The target is the KH-like domain of the GTPase Der from Parasynechococcus marenigrum.

Target sequence: RRVSTSVVNEVLKEALSWRSPPTTRGGRQGRLYYGTQVASRPPSFTLFVNDPKLFGDTYRRYVERQIREGLGFDGTPVKLYWRGKQ

Starting nanobody (VHH), numbered sequentially along the chain: EVQLVESGGGTVQPGGSLRLSCEVSGTNFRILDMGWDRQAPGKQRELVATIADDGELDYADSVKGRFAISRDKDKNTVYLEMNNLKPEDTAVYYCDVLSVNTITGIPSWSWGQGTQVTVSS

A model of the two together, with the target as the first chain:
Amino acid sequence: RRVSTSVVNEVLKEALSWRSPPTTRGGRQGRLYYGTQVASRPPSFTLFVNDPKLFGDTYRRYVERQIREGLGFDGTPVKLYWRGKQ
Amino acid sequence: EVQLVESGGGTVQPGGSLRLSCEVSGTNFRILDMGWDRQAPGKQRELVATIADDGELDYADSVKGRFAISRDKDKNTVYLEMNNLKPEDTAVYYCDVLSVNTITGIPSWSWGQGTQVTVSS
Repeated sequence: RRVSTSVVNEVLKEALSWRSPPTTRGGRQGRLYYGTQVASRPPSFTLFVNDPKLFGDTYRRYVERQIREGLGFDGTPVKLYWRGKQ
Repeated sequence: EVQLVESGGGTVQPGGSLRLSCEVSGTNFRILDMGWDRQAPGKQRELVATIADDGELDYADSVKGRFAISRDKDKNTVYLEMNNLKPEDTAVYYCDVLSVNTITGIPSWSWGQGTQVTVSS
């Protein structure tokens, strides 16, 4: 099943509004700019961020949950790829 | 496809100032984030400053209080005002942009060719 990019980004925007990424001890905060679906079996999404290292495991699980529930993939493994500059 | 054109680099004395500019051009794109990275000889490229589409700013600790990033949305141009320059600021400064193609929906990072900044006594 494929989901449109606009719907993906609506869910991501909602998720970020409820819980912002934590700020690291260095004072930098993660920013998630854009997401797009790159595969459907399993549903897989690339998330474009400022720096993947700023997104810890806890926050990554939160975003994964928001995508799964918000896009209607409950009970389905989803894969998220966190891509920064490079 | 976008193209980035940097300007404003040069050689200055310690304590001096420079203003870098970078214009982004092309067709069918929307900018999500703009910024500057730098790379000194023998070192990894590092973040200097970014400005997101919503105006949120980010600075490396080493430049906070000395550098200021800004942009002109109408001209798709990002600026870096560098004040109180130090020898350790010597590097090639690269303009960068995260954009999305408005026809394909495909995002990409793009980089300029770089402009040399040299701070020497």

Every structure and binding outcome here comes from computation rather than experiment.

## Mutant 1: P107A

Applied to the starting binder, P107A is predicted to be beneficial for binding. In CDR3, alanine rests against target Y34 and F48 just as proline does, so the contacts do not explain the gain. Removing the proline ring may let the loop settle more comfortably on these aromatics. This mutant becomes the template, the best design so far and the basis for further mutation.

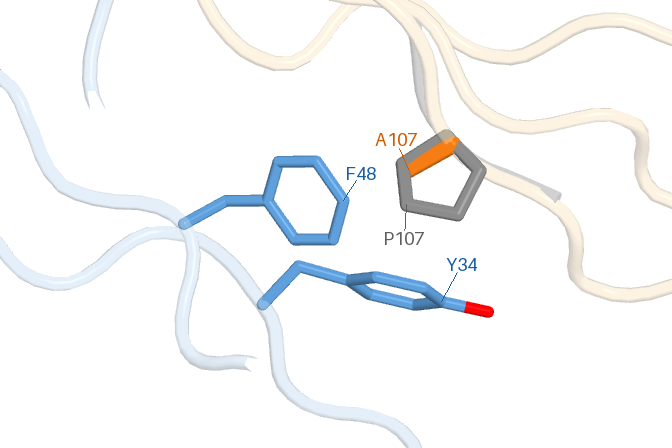
P107A beside target Y34 and F48, with the old side chain in gray, the new one in orange and target residues in blue. Here and below, any dashes link polar atoms that lie close in one sampled model; the text goes by what most predictions agree on, which may be fewer bonds.

## Mutant 2: E56W and D58E

With E56W and D58E included, the binder is expected to outbind the template. Both CDR2 positions keep their partners: residue 56 lies against target R31, and residue 58 forms a salt bridge with target R28. Tryptophan offers arginine a broad aromatic face, and glutamate reaches farther than aspartate, so either could contribute. Both are carried forward.

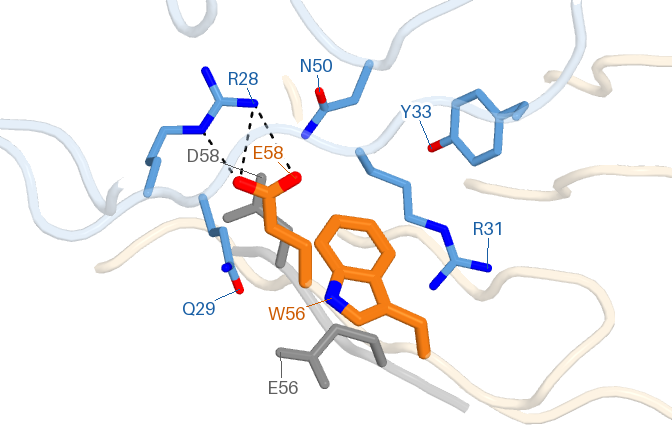
E56W and D58E with target R28, Q29, R31, Y33 and N50.

## Mutant 3: L98W

The L98W mutant's predicted affinity sinks far below the template's. Leucine in CDR3 sits against target Y33 and F48, whereas with tryptophan the binder cannot be placed reliably. The indole is probably too bulky for this spot, and L98 stays.

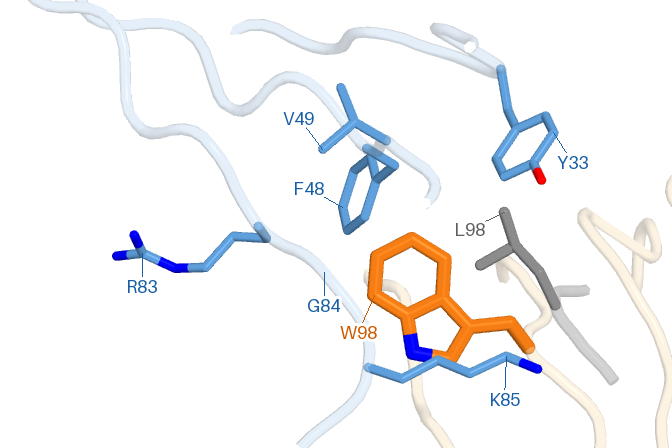
L98W with target residues including Y33, F48 and K85.

## Mutant 4: L32M, D33M and E58Q

Relative to the template, L32M, D33M and E58Q make the modelled interaction much weaker, and the binder docks differently. In CDR1, residue 32 leaves target Y33 and Y34 and only grazes R2, T36 and Q37, while residue 33 trades its hydrogen bond to target Y33 for contact with Y34 and T36. Binder Q58 bonds to the backbone of target Y33 in place of the salt bridge to R28. Losing these polar anchors may unseat the binder, but no single mutation can be blamed. None is kept.

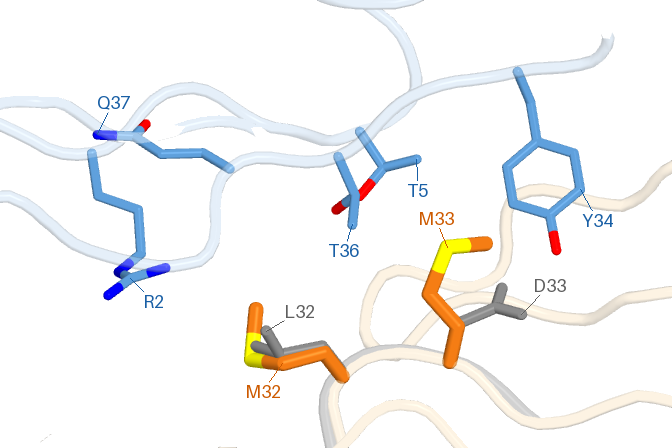
L32M and D33M near target R2, Y34, T36 and Q37, with the old binder laid onto the new pose.

## Mutant 5: D33K

Taken on its own, D33K is predicted to disfavor binding strongly. Lysine still touches target Y33 but loses the hydrogen bond, and it brings a positive charge close to target K85. The backbone hydrogen bond from binder G105 to target Y34 also disappears. Charge repulsion is the likely problem, and the template is unchanged.

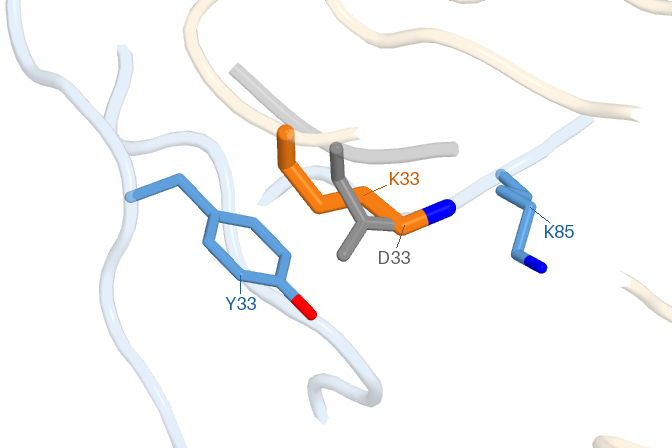
D33K with target Y33 and K85.

## Mutant 6: L98A

In this binder, L98A is predicted to be highly detrimental to binding. With the leucine that meets target Y33 and F48 cut back to alanine, no dependable binding arrangement emerges. Together with L98W, this suggests that the site needs a medium-sized hydrophobic side chain that fills the space without crowding it. L98 is retained.

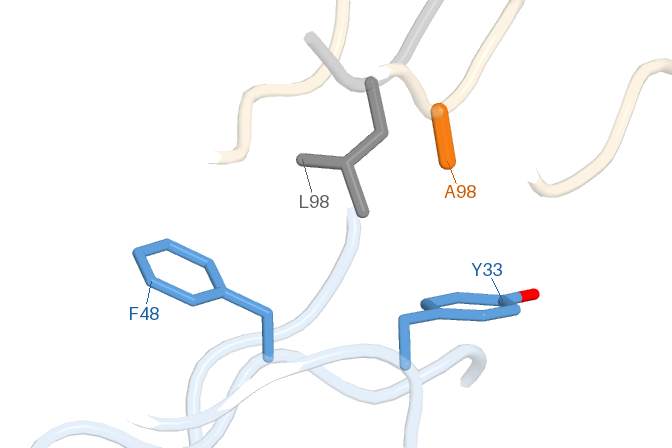
L98A with target Y33 and F48.

## Mutant 7: D33T

With D33T in place, the binder is expected to outperform the template. Threonine stays against target Y33 without aspartate's hydrogen bond, and the backbone bond from binder G105 to target Y34 is lost. In exchange, binder W56 reaches target Y33 and binder E58 gains a hydrogen bond to target N50. A small, neutral residue may let CDR2 seat better. D33K loses the same hydrogen bonds, which points to lysine's charge or length as its drawback. D33T joins the template.

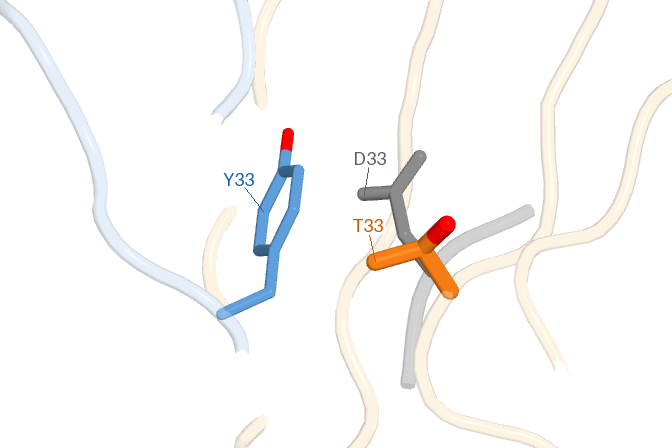
D33T next to target Y33.

## Mutant 8: S99T

The S99T mutant's computed affinity stays about level with the template's. Neither serine nor threonine at this CDR3 position makes lasting contact with the target. Binder W109 loses its contact with target F48, at no apparent cost. The template keeps S99.

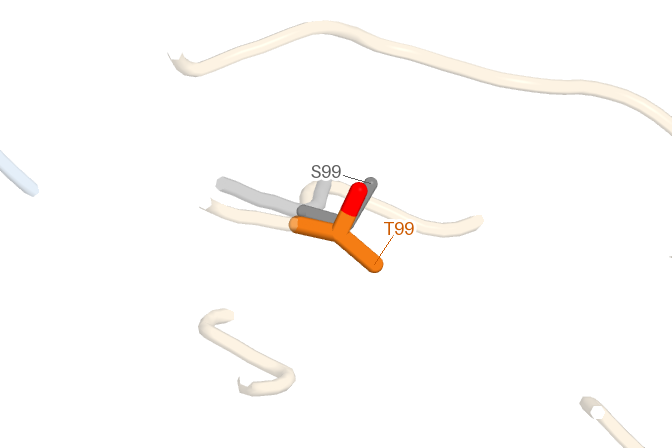
S99T, with no target residue close enough to draw.

## Mutant 9: I103V

Compared with the template, I103V makes the predicted interaction neither clearly stronger nor weaker. This CDR3 residue has no consistent target partner before or after, which probably explains why shortening it matters little. A new contact between binder A52 and target Y33 brings no evident benefit, and the mutation is not adopted.

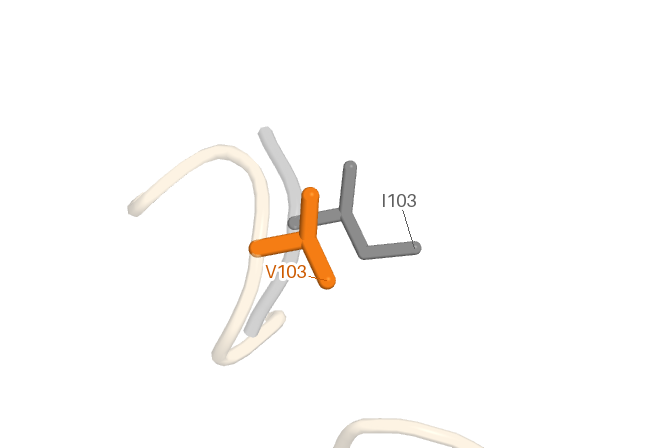
I103V, with no target residue near enough to be shown.

## Mutant 10: L32R, D54W and W109Y

Taken together, L32R, D54W and W109Y are predicted to disfavor binding heavily. In the template, binder L32 touches target Y34, binder D54 in CDR2 pairs with target R31, and binder W109 in CDR3 spreads over target Y33, F48, R83, G84 and K85. The mutant finds no convincing placement. Removing a salt bridge while altering two hydrophobic contacts may be too much at once, though the effects cannot be separated. All three are dropped.

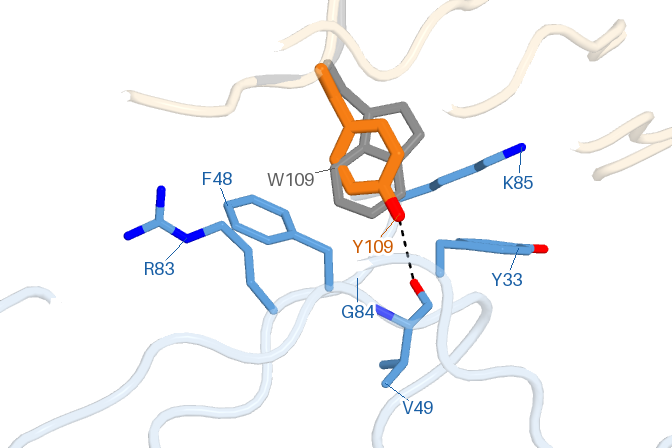
W109Y with target Y33, F48, V49, R83, G84 and K85.

## Mutant 11: W56Y, E58V and V100F

Applied to the template, W56Y, E58V and V100F are predicted to be detrimental to binding, and the binder takes a different pose. Residue 56 moves from target R31 and Y33 to T5, S6 and N9. Binder V58, unable to keep glutamate's bonds to target R28 and N50, lies against Y34. In CDR3, residue 100 leaves target Y34 and only brushes R2 and V38. The lost polar pairing may contribute to the rearrangement. The template stands.

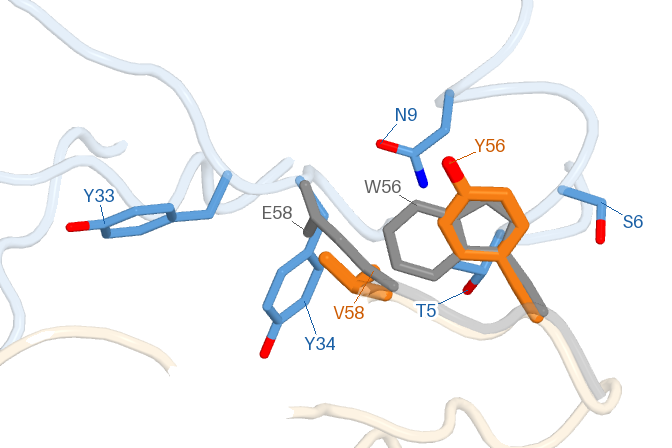
W56Y and E58V near target T5, S6, N9, Y33 and Y34, with the old binder superimposed on the new pose.

## Mutant 12: D54Y, A107V and W109F

Carrying D54Y, A107V and W109F, the binder is expected to fall far short of the template. Residue 54 swaps its salt bridge with target R31 for contact with N9 and Y34. Binder V107 keeps target F48 but loses Y34, and binder F109 loses target R83.

The pose shifts too: binder T33 slides from target Y33 to Y34, and binder Q44 and L47 take over from E58 and W56 at target R28 and R31. Losing both CDR2 salt bridges plausibly adds to the damage. These mutations are discarded.

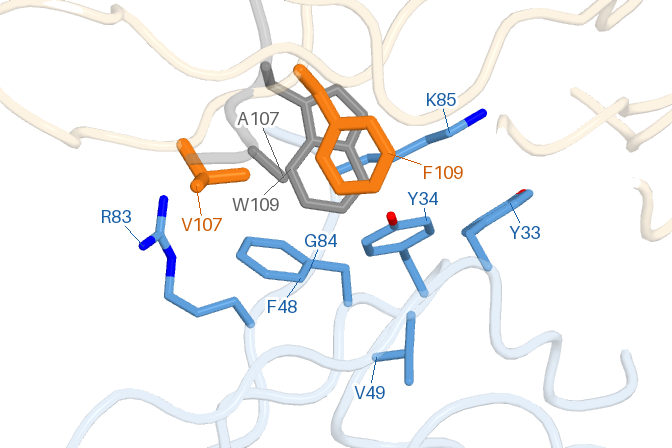
A107V and W109F with target residues including Y33, Y34, F48 and K85.

## Mutant 13: D96S

The D96S mutant's predicted affinity drops far below that of the template. Aspartate in CDR3 lies against target K85 and forms a salt bridge with it, while serine offers only a hydrogen bond. A neutral polar group seems a poor substitute for a negative charge beside this lysine, and D96 stays.

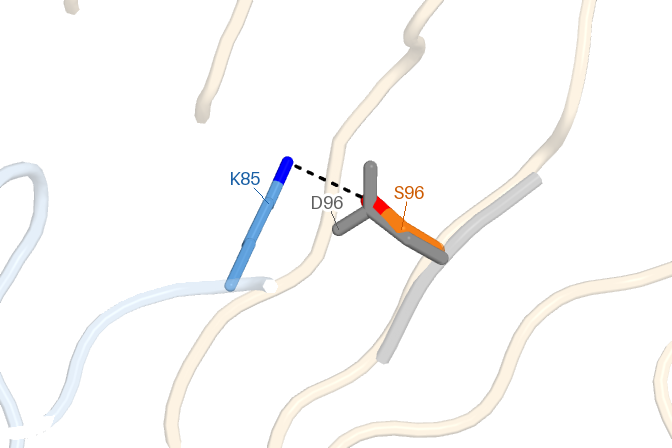
D96S beside target K85.

## Mutant 14: W109F

Relative to the template, W109F weakens the modelled interaction. Phenylalanine keeps contact with target F48, G84 and K85 but no longer reaches Y33 or R83. The smaller ring apparently cannot span the patch that tryptophan covers, so the template keeps W109.

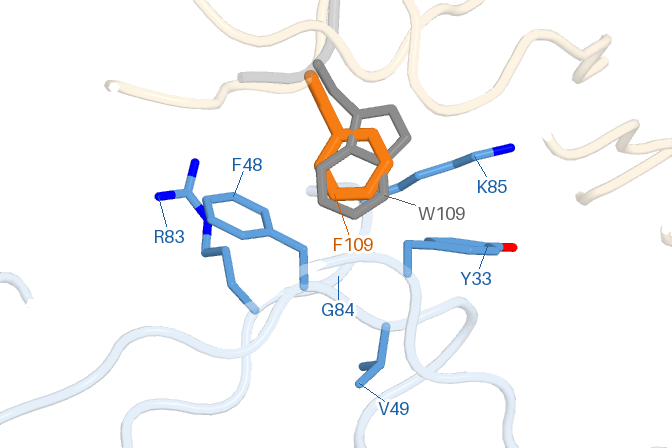
W109F with target Y33, F48, V49, R83, G84 and K85.

## Mutant 15: A107T

By itself, A107T is predicted to disfavor binding sharply. The binder adopts another pose, in which residue 107 meets target V38 instead of Y34 and F48. Alanine also beats proline, and valine appears in a poorly performing combination, so the original site probably has room for little more than a methyl group. A107 remains.

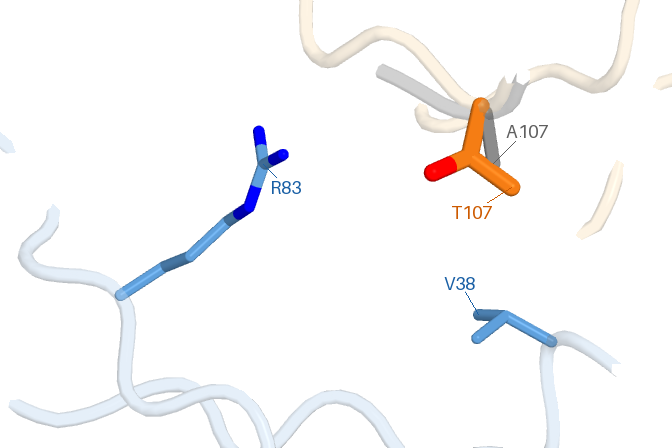
A107T near target V38 and R83, with the old binder laid onto the new pose.

## Mutant 16: D96E, V100I and G105M

Applied together in CDR3, D96E, V100I and G105M are predicted to harm binding. Binder E96 keeps the salt bridge to target K85, and binder I100 still touches target Y34. Where G105 only skims target Y34 and T36, methionine contacts T5 and makes a backbone hydrogen bond to Y34. These contacts do not explain the decline, although the larger side chains might strain the fit. The set is not carried forward.

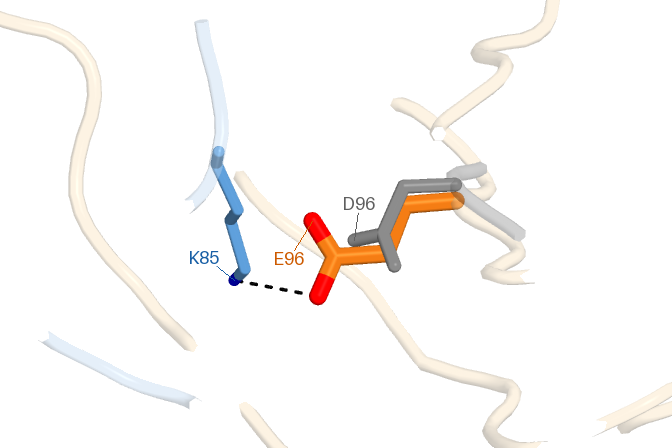
D96E beside target K85.

## Mutant 17: L32Y, D54L and W56M

With L32Y, D54L and W56M included, the binder is expected to underperform the template by a wide margin. Binder Y32 stays on target Y34, but L54 gives up the salt bridge to target R31 and lies against target K13, L32 and Y33. Binder M56 keeps target R31 and exchanges Y33 for target L32. Binder L98 also loses target Y33, while binder T50 and E58 gain contacts. The new contacts seemingly cannot replace the lost charge pair and aromatic packing, and the template is unchanged.

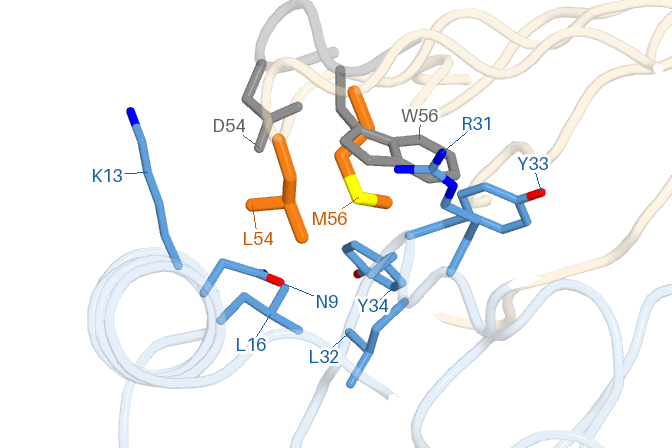
D54L and W56M near target K13, R31, L32 and Y33, with the old binder superimposed on the new pose.

## Mutant 18: N28F, G105D and I106G

With N28F, G105D and I106G, predicted affinity rises above the template's. In CDR3, D105 replaces glycine's glancing contacts with packing and a hydrogen bond at T5, on a target helix, plus a backbone hydrogen bond to target Y34. Binder residue 106, previously without a stable partner, lightly touches target T36, while residue 28 in CDR1 has no lasting contact in either form. D105 offers the most visible explanation, and glycine may help the loop bend, but neither is tested alone. All three are kept.

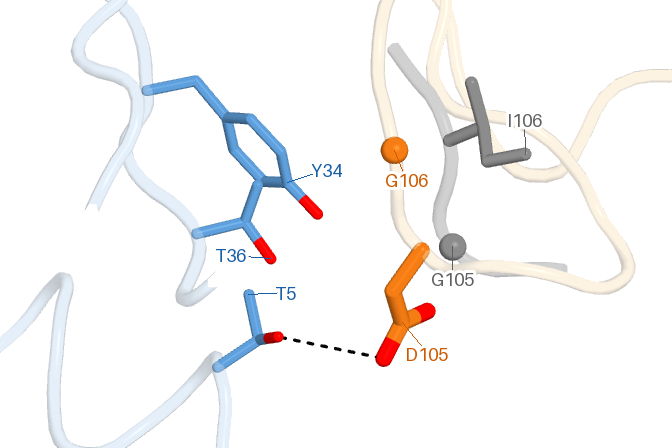
G105D and I106G with target T5, Y34 and T36.

## The resulting design

Mutant 18 is the best design overall, carrying N28F, D33T, E56W, D58E, G105D, I106G and P107A. It is predicted to bind far better than the starting nanobody, and its interface is modelled with confidence.

Final sequence: EVQLVESGGGTVQPGGSLRLSCEVSGTFFRILTMGWDRQAPGKQRELVATIADDGWLEYADSVKGRFAISRDKDKNTVYLEMNNLKPEDTAVYYCDVLSVNTITDGASWSWGQGTQVTVSS

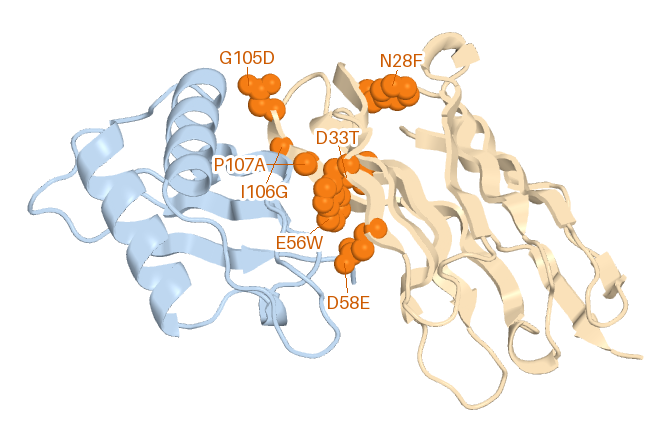
The final complex, with the target in pale blue, the binder in pale orange and side chains that differ from the start as orange spheres.

## What this target wants

The predictions favor closely sized hydrophobic side chains over the target's strand residues Y33, Y34 and F48. On the binder, that means leucine at 98, a small alanine at 107 and a broad tryptophan at 109, flanked by L32, V100 and a small, neutral threonine at 33.

Around this patch, the favored designs meet the target's positive charges with acids. Binder D96 and framework D37 pair with target K85, binder D54 with target R31, and binder E58 with target R28. Only at 96 is the loss of one of these charges tested alone. Tryptophan at 56 against target R31 and aspartate at 105 against target T5 each belong to a favored combination.

The predictions argue against greatly enlarging or shrinking binder residue 98, branching at 107, a smaller ring at 109, a positive charge at 33 and removing the salt-bridging acids. Conservative changes at 99 and 103 make little difference, and extra contacts are a poor trade when they disturb the aromatic packing or the charge pairs around it.